The target is a bacterial dienelactone hydrolase domain-containing protein.

Target sequence: MSEGRKKRQDSLKAAYGTLYTEVSQLLREADPIRLIVIGAPDDEYDPEVSTILPRLREAKSPRDVQRIVHGEFAHWFGAEIAGPATDYVGVSEDIWKAWNKFHLSA

Starting minibinder sequence: NRPKTPREIGEGLYYLIVQLARAENHAVRSLEEAAEAGDPAAMREVIADYEEESTALMRRFEREYLQ

Backbone model:
Amino acid sequence: MSEGRKKRQDSLKAAYGTLYTEVSQLLREADPIRLIVIGAPDDEYDPEVSTILPRLREAKSPRDVQRIVHGEFAHWFGAEIAGPATDYVGVSEDIWKAWNKFHLSA
Amino acid sequence: NRPKTPREIGEGLYYLIVQLARAENHAVRSLEEAAEAGDPAAMREVIADYEEESTALMRRFEREYLQ
């Protein structure tokens, strides 16, 4: 992990608290590009958490979250590795629930 | 360290390709940010980090799968 990427991740952990950890866990559990199943570490998707979290305030529905999440994976890995947006429906619904818990309970 | 099966080699290669793609895209993004900031030292750090990460990924794959 590069020093700049680690610094951004640390800043986002401070700003988003447990939401960072929850989204990281949800992406790891969904494993949309099958990295965890072949042995990647638990924090494998944290770079994507770091780009997704700041965009969650844009979302007005689970479908908006799906567009954000799939879009970041396609951007980071390319469309063929990321796969179709339909692969992201379940994890995006879970992230939407976590986001609502975080920002509505403030 | 037992010999890797073809499936395991394929999984290792997939991991390598995905990680190299991410490292490259992260480096591009970081270079864009450093350039907008007018920060040549940050640009050099981004390049060095990318070279270190990509080299480490390739050496790990060689050690684990091409022995």

All structures and binding effects described here are computational predictions, with no experimental measurements behind them.

The first mutant, Q19N+A41E, is computed to be about neutral relative to the starting design. On the binder's first helix, N19 keeps the hydrogen bond that Q19 makes to target E44, despite being one methylene shorter. Position 41, on the second helix, has no steady target contact with either side chain. The starting design remains the template, meaning the best design so far, from which each mutant is made and against which it is judged.

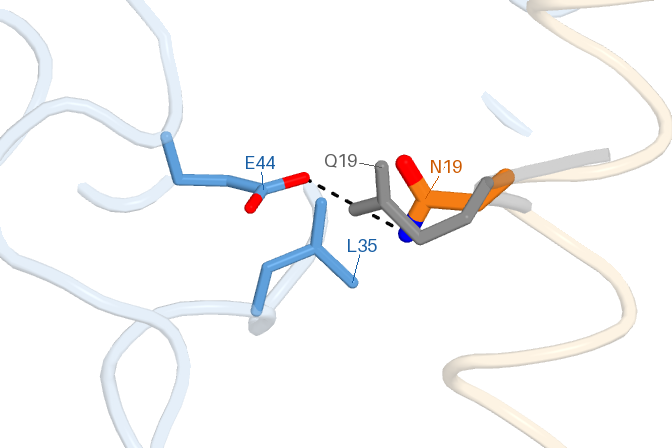
Q19N near target L35 and E44, with the old side chain in gray, the new one in orange and target residues in blue. Only one of the repeated predictions is pictured each time, with dashes for its possible hydrogen bonds; some don't hold up in repeat predictions, and the text doesn't count them.

Y15E+Q19I is expected to reduce affinity. Binder Y15 rests against target I38 and A40, and both Y15 and Q19 hydrogen-bond to target E44. In the mutant, E15 contacts target L35 and I38, and I19 touches E44 but cannot donate a side-chain hydrogen bond. Binder Y14 also loses its packing with L35. Depriving the E44 carboxylate of these partners is a plausible cost, though the two substitutions cannot be judged separately. Neither is kept.

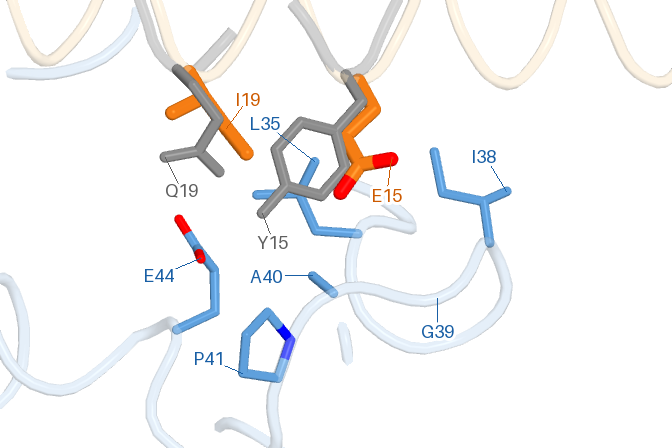
Y15E+Q19I with target L35, I38, G39, A40, P41 and E44.

E53F leaves predicted affinity essentially unchanged. Binder E53, on the second helix, forms a salt bridge with target R5, whereas phenylalanine finds no steady partner. The hydrogen bond from binder Y15 to target E44 also disappears. Both interactions therefore seem dispensable, and the template stays as it is.

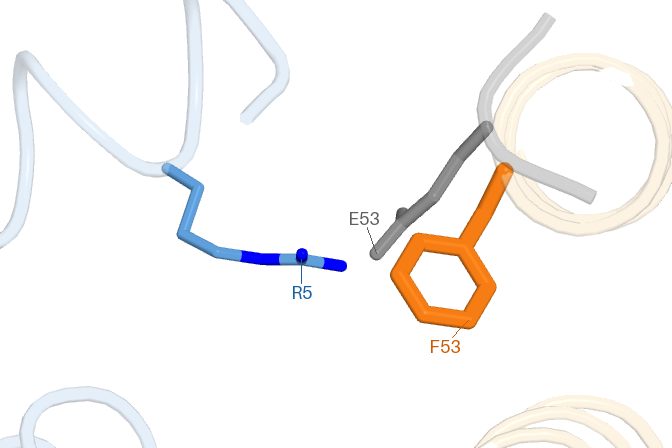
E53F shown with target R5.

E11Q+V18K is computed to be strongly unfavorable. In the template, binder E11 lies against target I38, and V18 sits among the hydrophobic target residues L35, F77 and I81. The mutant cannot be placed reliably on the target, so its contacts are unknown. Burying a charged lysine in that nonpolar patch is a likely problem, although E11Q may contribute. The pair is discarded.

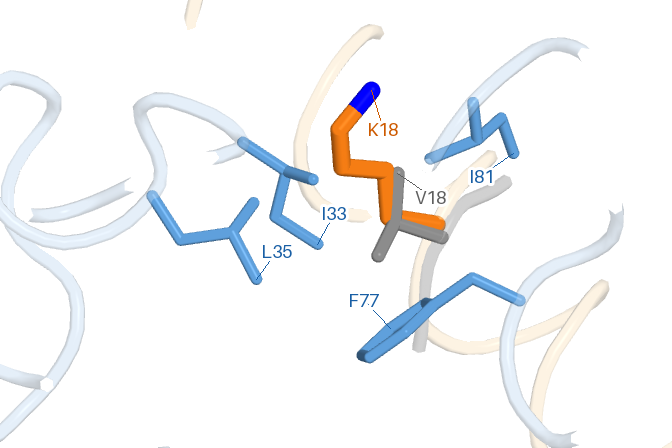
V18K among target I33, L35, F77 and I81.

With E53Y, the computed effect is neutral. The binder trades its salt bridge to target R5 for packing between the tyrosine and target M1. As with phenylalanine, removing the charge makes little difference, which suggests that position 53 is peripheral. The template retains E53.

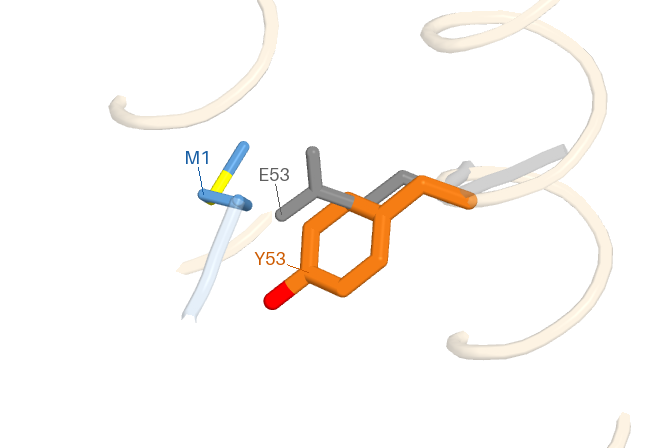
E53Y beside target M1, with the old binder laid onto the new pose.

V18L+R22K is expected to reduce affinity sharply. Binder R22 forms salt bridges with target E44 and E48, hydrogen-bonds to the E44 backbone, and packs against E44, P47, W76 and F77. No dependable binding mode emerges for the mutant. Lysine keeps the charge but lacks arginine's broad, flat guanidinium group, while leucine may crowd the space that valine occupies beside target L35, F77 and I81. Either could be responsible, conservative as both look, and neither is kept.

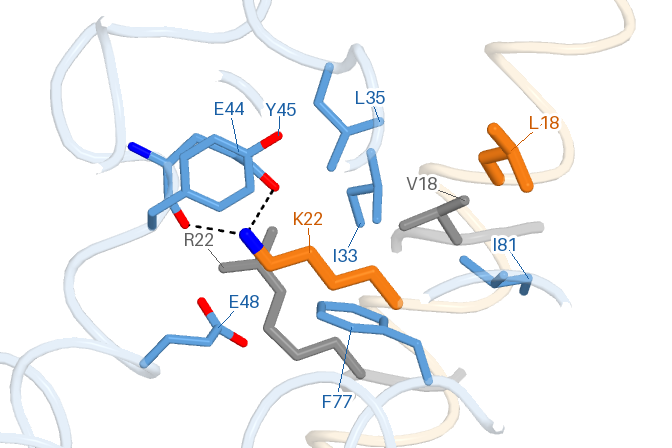
V18L+R22K with target I33, L35, E44, Y45, E48, F77 and I81.

The single substitution E11K is computed to be unfavorable. Binder E11 simply packs against target I38, and the mutant's placement is too uncertain to interpret. Reversing the charge may matter, but the contacts do not explain the result. E11 stays.

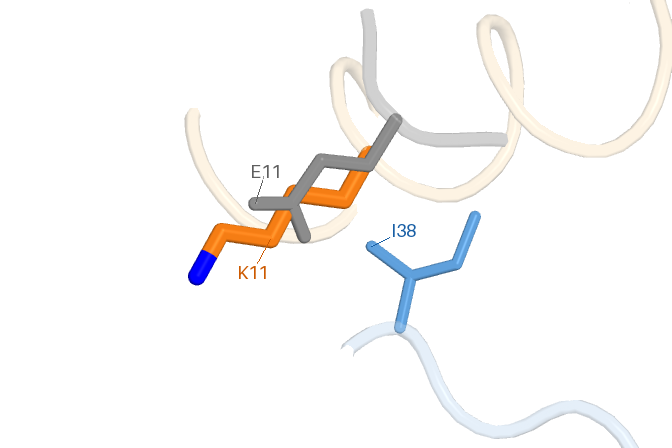
E11K next to target I38.

Q19H is expected to enhance affinity. Histidine preserves the hydrogen bond to target E44 and adds packing against both E44 and L35, although binder Y15 loses its own bond to E44. The imidazole ring seems suited to this boundary between charged and nonpolar surface, offering a hydrogen-bond donor to one and a flat face to the other. The earlier asparagine supplies only the bond. This mutant becomes the template.

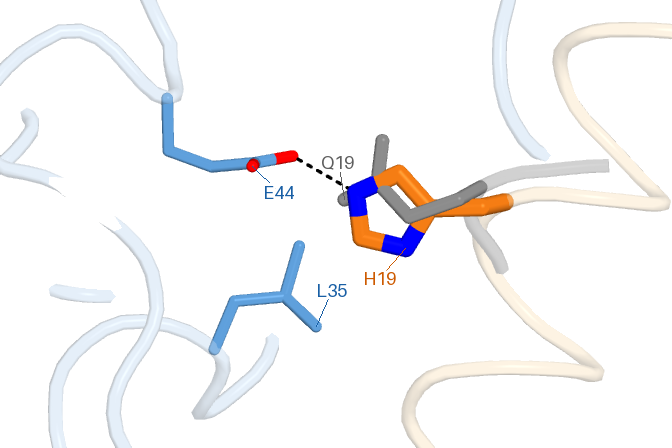
Q19H with target L35 and E44.

V18A+R22W is computed to be favorable. Binder position 22 gives up its salt bridges to target E44 and E48, but tryptophan packs against target P47, W76 and F77, hydrogen-bonds to E48, and makes a backbone-to-backbone hydrogen bond with W76. The smaller A18 still touches target L35 and F77 while losing I81, and binder A21 gains contact with F77. An indole plausibly fits because it covers aromatic surface while offering an NH to a carboxylate. Alanine may make room for it, but the individual contributions are unresolved. Both substitutions join H19 in the template.

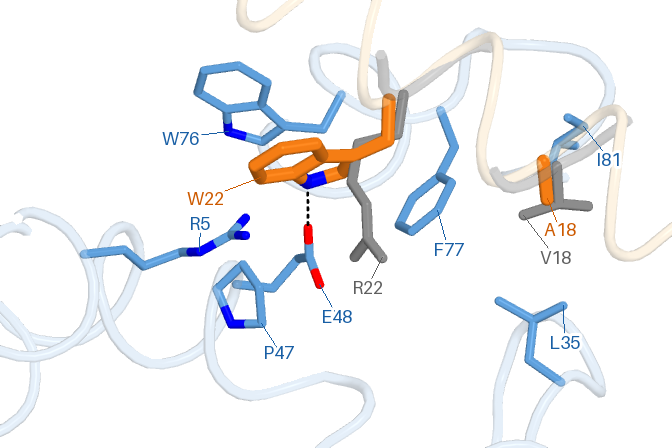
V18A+R22W with target R5, L35, P47, E48, W76, F77 and I81.

For A18E+N25F, the prediction is strongly unfavorable. Binder A18 faces target L35 and F77, while N25 packs against target W76 and hydrogen-bonds to the backbone of H75 and W76. The mutant has no trustworthy bound structure. Glutamate would bring charge to a hydrophobic patch, and the phenylalanine side chain cannot reproduce the amide's hydrogen bonds, so either could do the damage. Both are dropped.

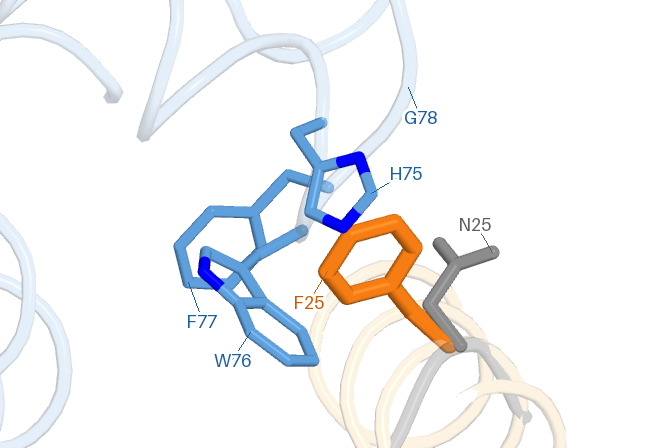
N25F near target H75, W76, F77 and G78, with the mutant laid onto the template's pose.

N25D alone is expected to reduce affinity greatly. The mutant's position on the target is uncertain, but the template's hydrogen bonds to the backbone of target H75 and W76 suggest a reason. Aspartate has nearly the shape of asparagine, yet replaces the donor NH2 with a charged oxygen, a poor partner for backbone carbonyls. Position 25 thus appears to need the amide's chemistry as well as its size, and N25 is retained.

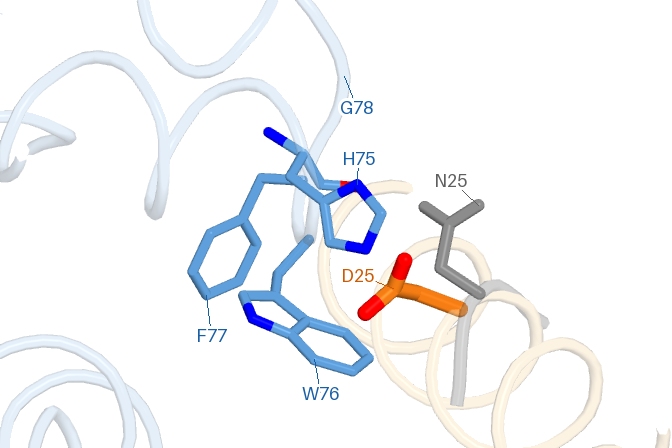
N25D near target H75, W76, F77 and G78, with the mutant superimposed on the template's pose.

N25D+R29I is also computed to be highly unfavorable. It alters both the amide at binder position 25 and the arginine that leans on target W76 one helical turn later, and it yields no reliable complex. Since N25D causes a large predicted loss by itself, this mutant says little about isoleucine at 29. The template is unchanged.

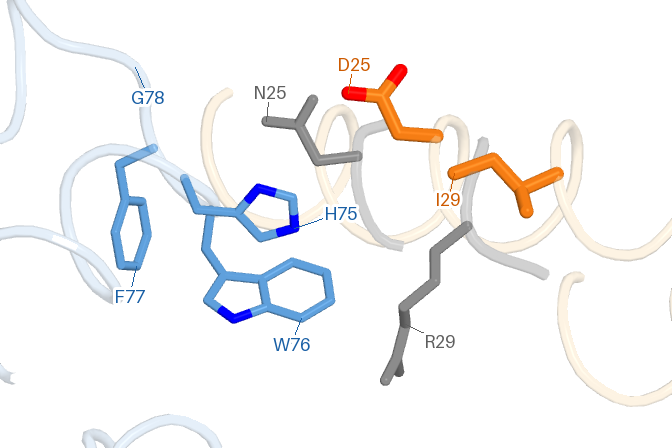
N25D+R29I with target H75, W76, F77 and G78.

A large reduction in affinity is expected from A18E+W22Y. With no well-defined pose for the mutant, only the template offers clues. Glutamate would again face target L35 and F77, and tyrosine may fail to match tryptophan's coverage of target P47, W76 and F77 or its bond to E48. The pair is rejected. Every mutant so far with a charge at binder position 18 fares badly, although each carries a second substitution.

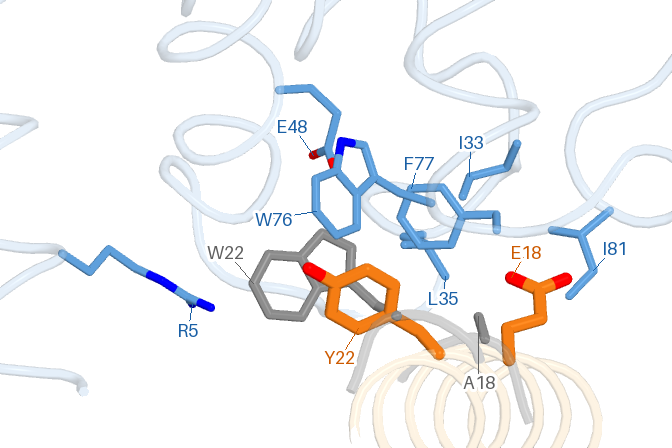
A18E+W22Y with target R5, I33, L35, E48, W76, F77 and I81.

E11G+R29S is computed to be markedly unfavorable. Where binder E11 packs against target I38, glycine only grazes it, and where R29 rests on target W76, serine hardly reaches H75 or W76. Binder A18 gains contact with target I81, evidently without compensating. Shortening these side chains removes packing at both ends of the binding face, and glycine may also destabilize the helix. Neither substitution is carried forward.

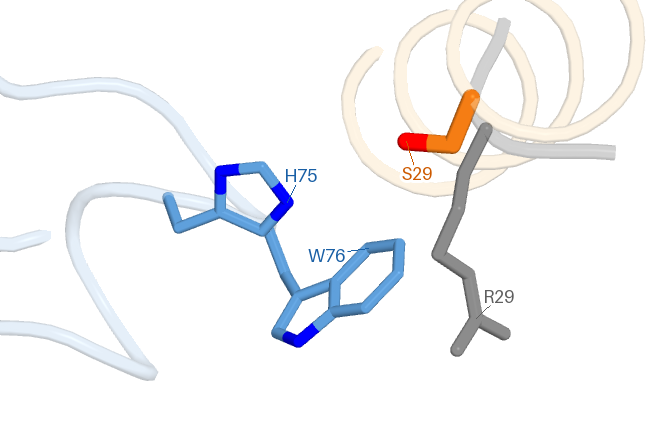
R29S beside target H75 and W76.

R29Y is expected to enhance affinity greatly. In the template, binder R29 only packs against target W76. Tyrosine packs against both H75 and W76 and hydrogen-bonds to the side chain and backbone of H75, while binder A18 gains contact with target I81. A ring tipped with a hydroxyl appears well matched to these aromatic target residues and their polar groups. With only one substitution made, the predicted gain can be assigned to Y29, which enters the template.

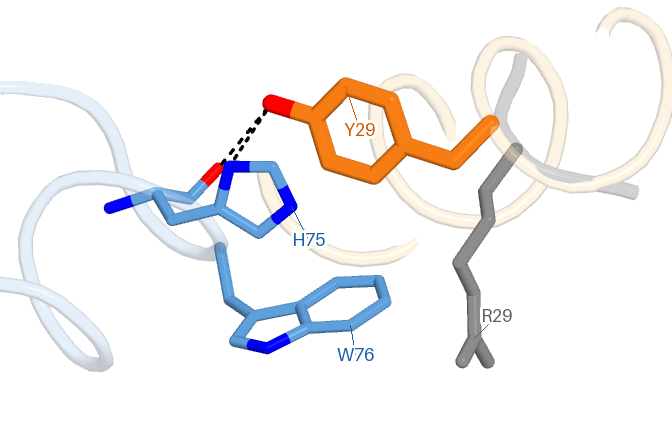
R29Y beside target H75 and W76.

The computed effect of W22F is unfavorable. Phenylalanine keeps the packing partners that tryptophan has in this template, target R5, P47, W76 and F77, but cannot hydrogen-bond to E48. Binder Y14 also loses contact with target I38, and binder A18 with target I81. Aromatic character alone seems insufficient: the indole's NH, its larger surface or both probably matter. W22 stays.

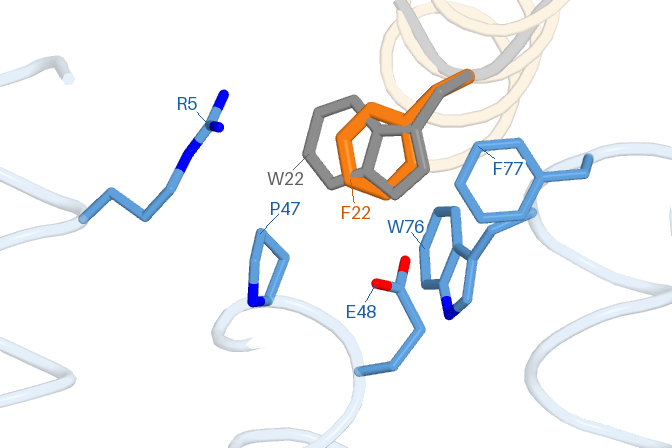
W22F with target R5, P47, E48, W76 and F77.

W22I+Y29S is expected to reduce affinity severely. Binder I22 still touches target W76 and F77 but loses R5, P47 and the hydrogen bond to E48, and S29 makes no lasting target contact. Binder Y14, A18 and H19 also lose their packing with target I38, I81 and L35, respectively. Removing both large rings seems to loosen the fit along the helix, and the template keeps them.

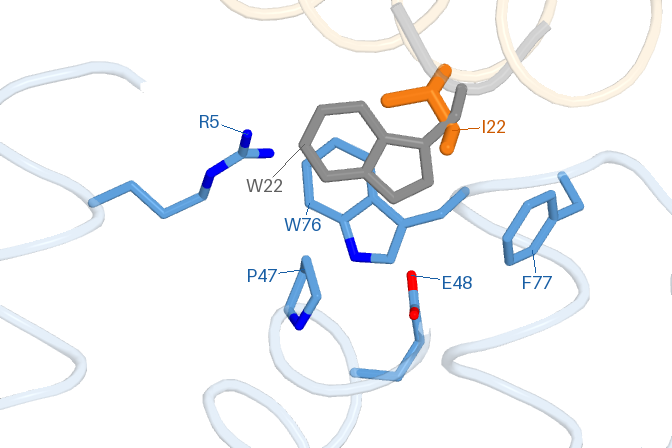
W22I with target R5, P47, E48, W76 and F77.

H26N+Y29R is computed to be very unfavorable. Binder N26 packs against target W76, as H26 does. R29 also touches W76, but it gives up tyrosine's packing and hydrogen bonds with target H75 and brings its positive charge close to target R8. Binder Y14 loses contact with target I38 as well. Given the earlier R29Y result, reverting position 29 probably explains much of the loss, though H26N is not tested alone. Neither is adopted.

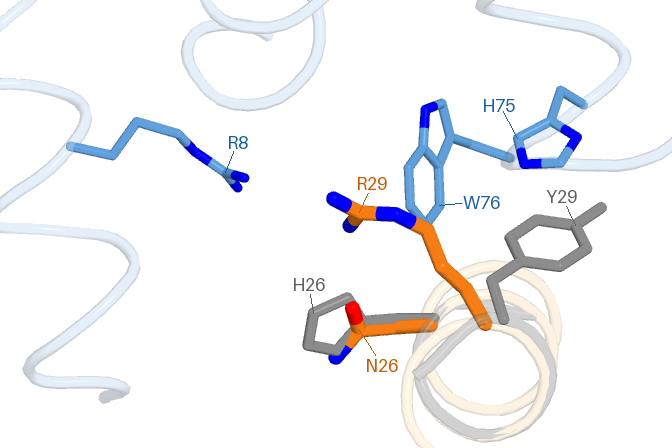
H26N+Y29R with target R8, H75 and W76.

The best design overall is the template carrying V18A+Q19H+R22W+R29Y. It is computed to be far more favorable than the starting design, and its interface is predicted with confidence.

Final minibinder sequence: NRPKTPREIGEGLYYLIAHLAWAENHAVYSLEEAAEAGDPAAMREVIADYEEESTALMRRFEREYLQ

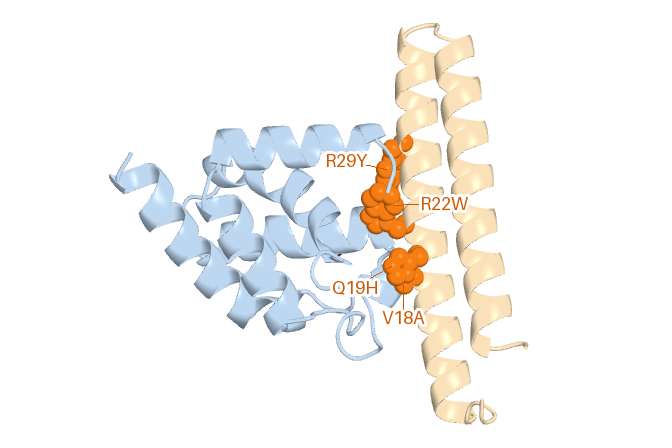
The whole final complex, with the target in pale blue, the binder in pale orange and the side chains that differ from the start as orange spheres.

The predictions favor a binder whose first helix covers the target's nonpolar surface around L35, W76 and F77 while hydrogen-bonding to the polar groups beside it. Rings that can do both jobs are preferred at three binder positions: histidine at 19 for target L35 and E44, tryptophan at 22 for target P47, W76, F77 and E48, and tyrosine at 29 for target H75 and W76. Binder position 25 favors asparagine, a neutral donor that bonds to the backbone of target W76. Position 18 appears to suit a small nonpolar side chain facing target L35, F77 and I81, although alanine's benefit is seen only together with W22.

Toward the start of the helix, binder E11, Y14 and Y15 are retained against the target loop containing I33, L35, I38 and A40. The binder's second helix seems to matter less, since the substitutions at 41 and 53 leave predicted affinity about the same.

The predictions argue most directly against aspartate at binder position 25, phenylalanine at 22 and lysine at 11, and against arginine in place of tyrosine at 29. Paired substitutions also warn, with less certainty, against a charge at 18, a short side chain at 29, and removing the donors to target E44 from both 15 and 19. The starting salt bridges appear replaceable, and the computed gains come with side chains that combine close packing with a well-placed hydrogen bond.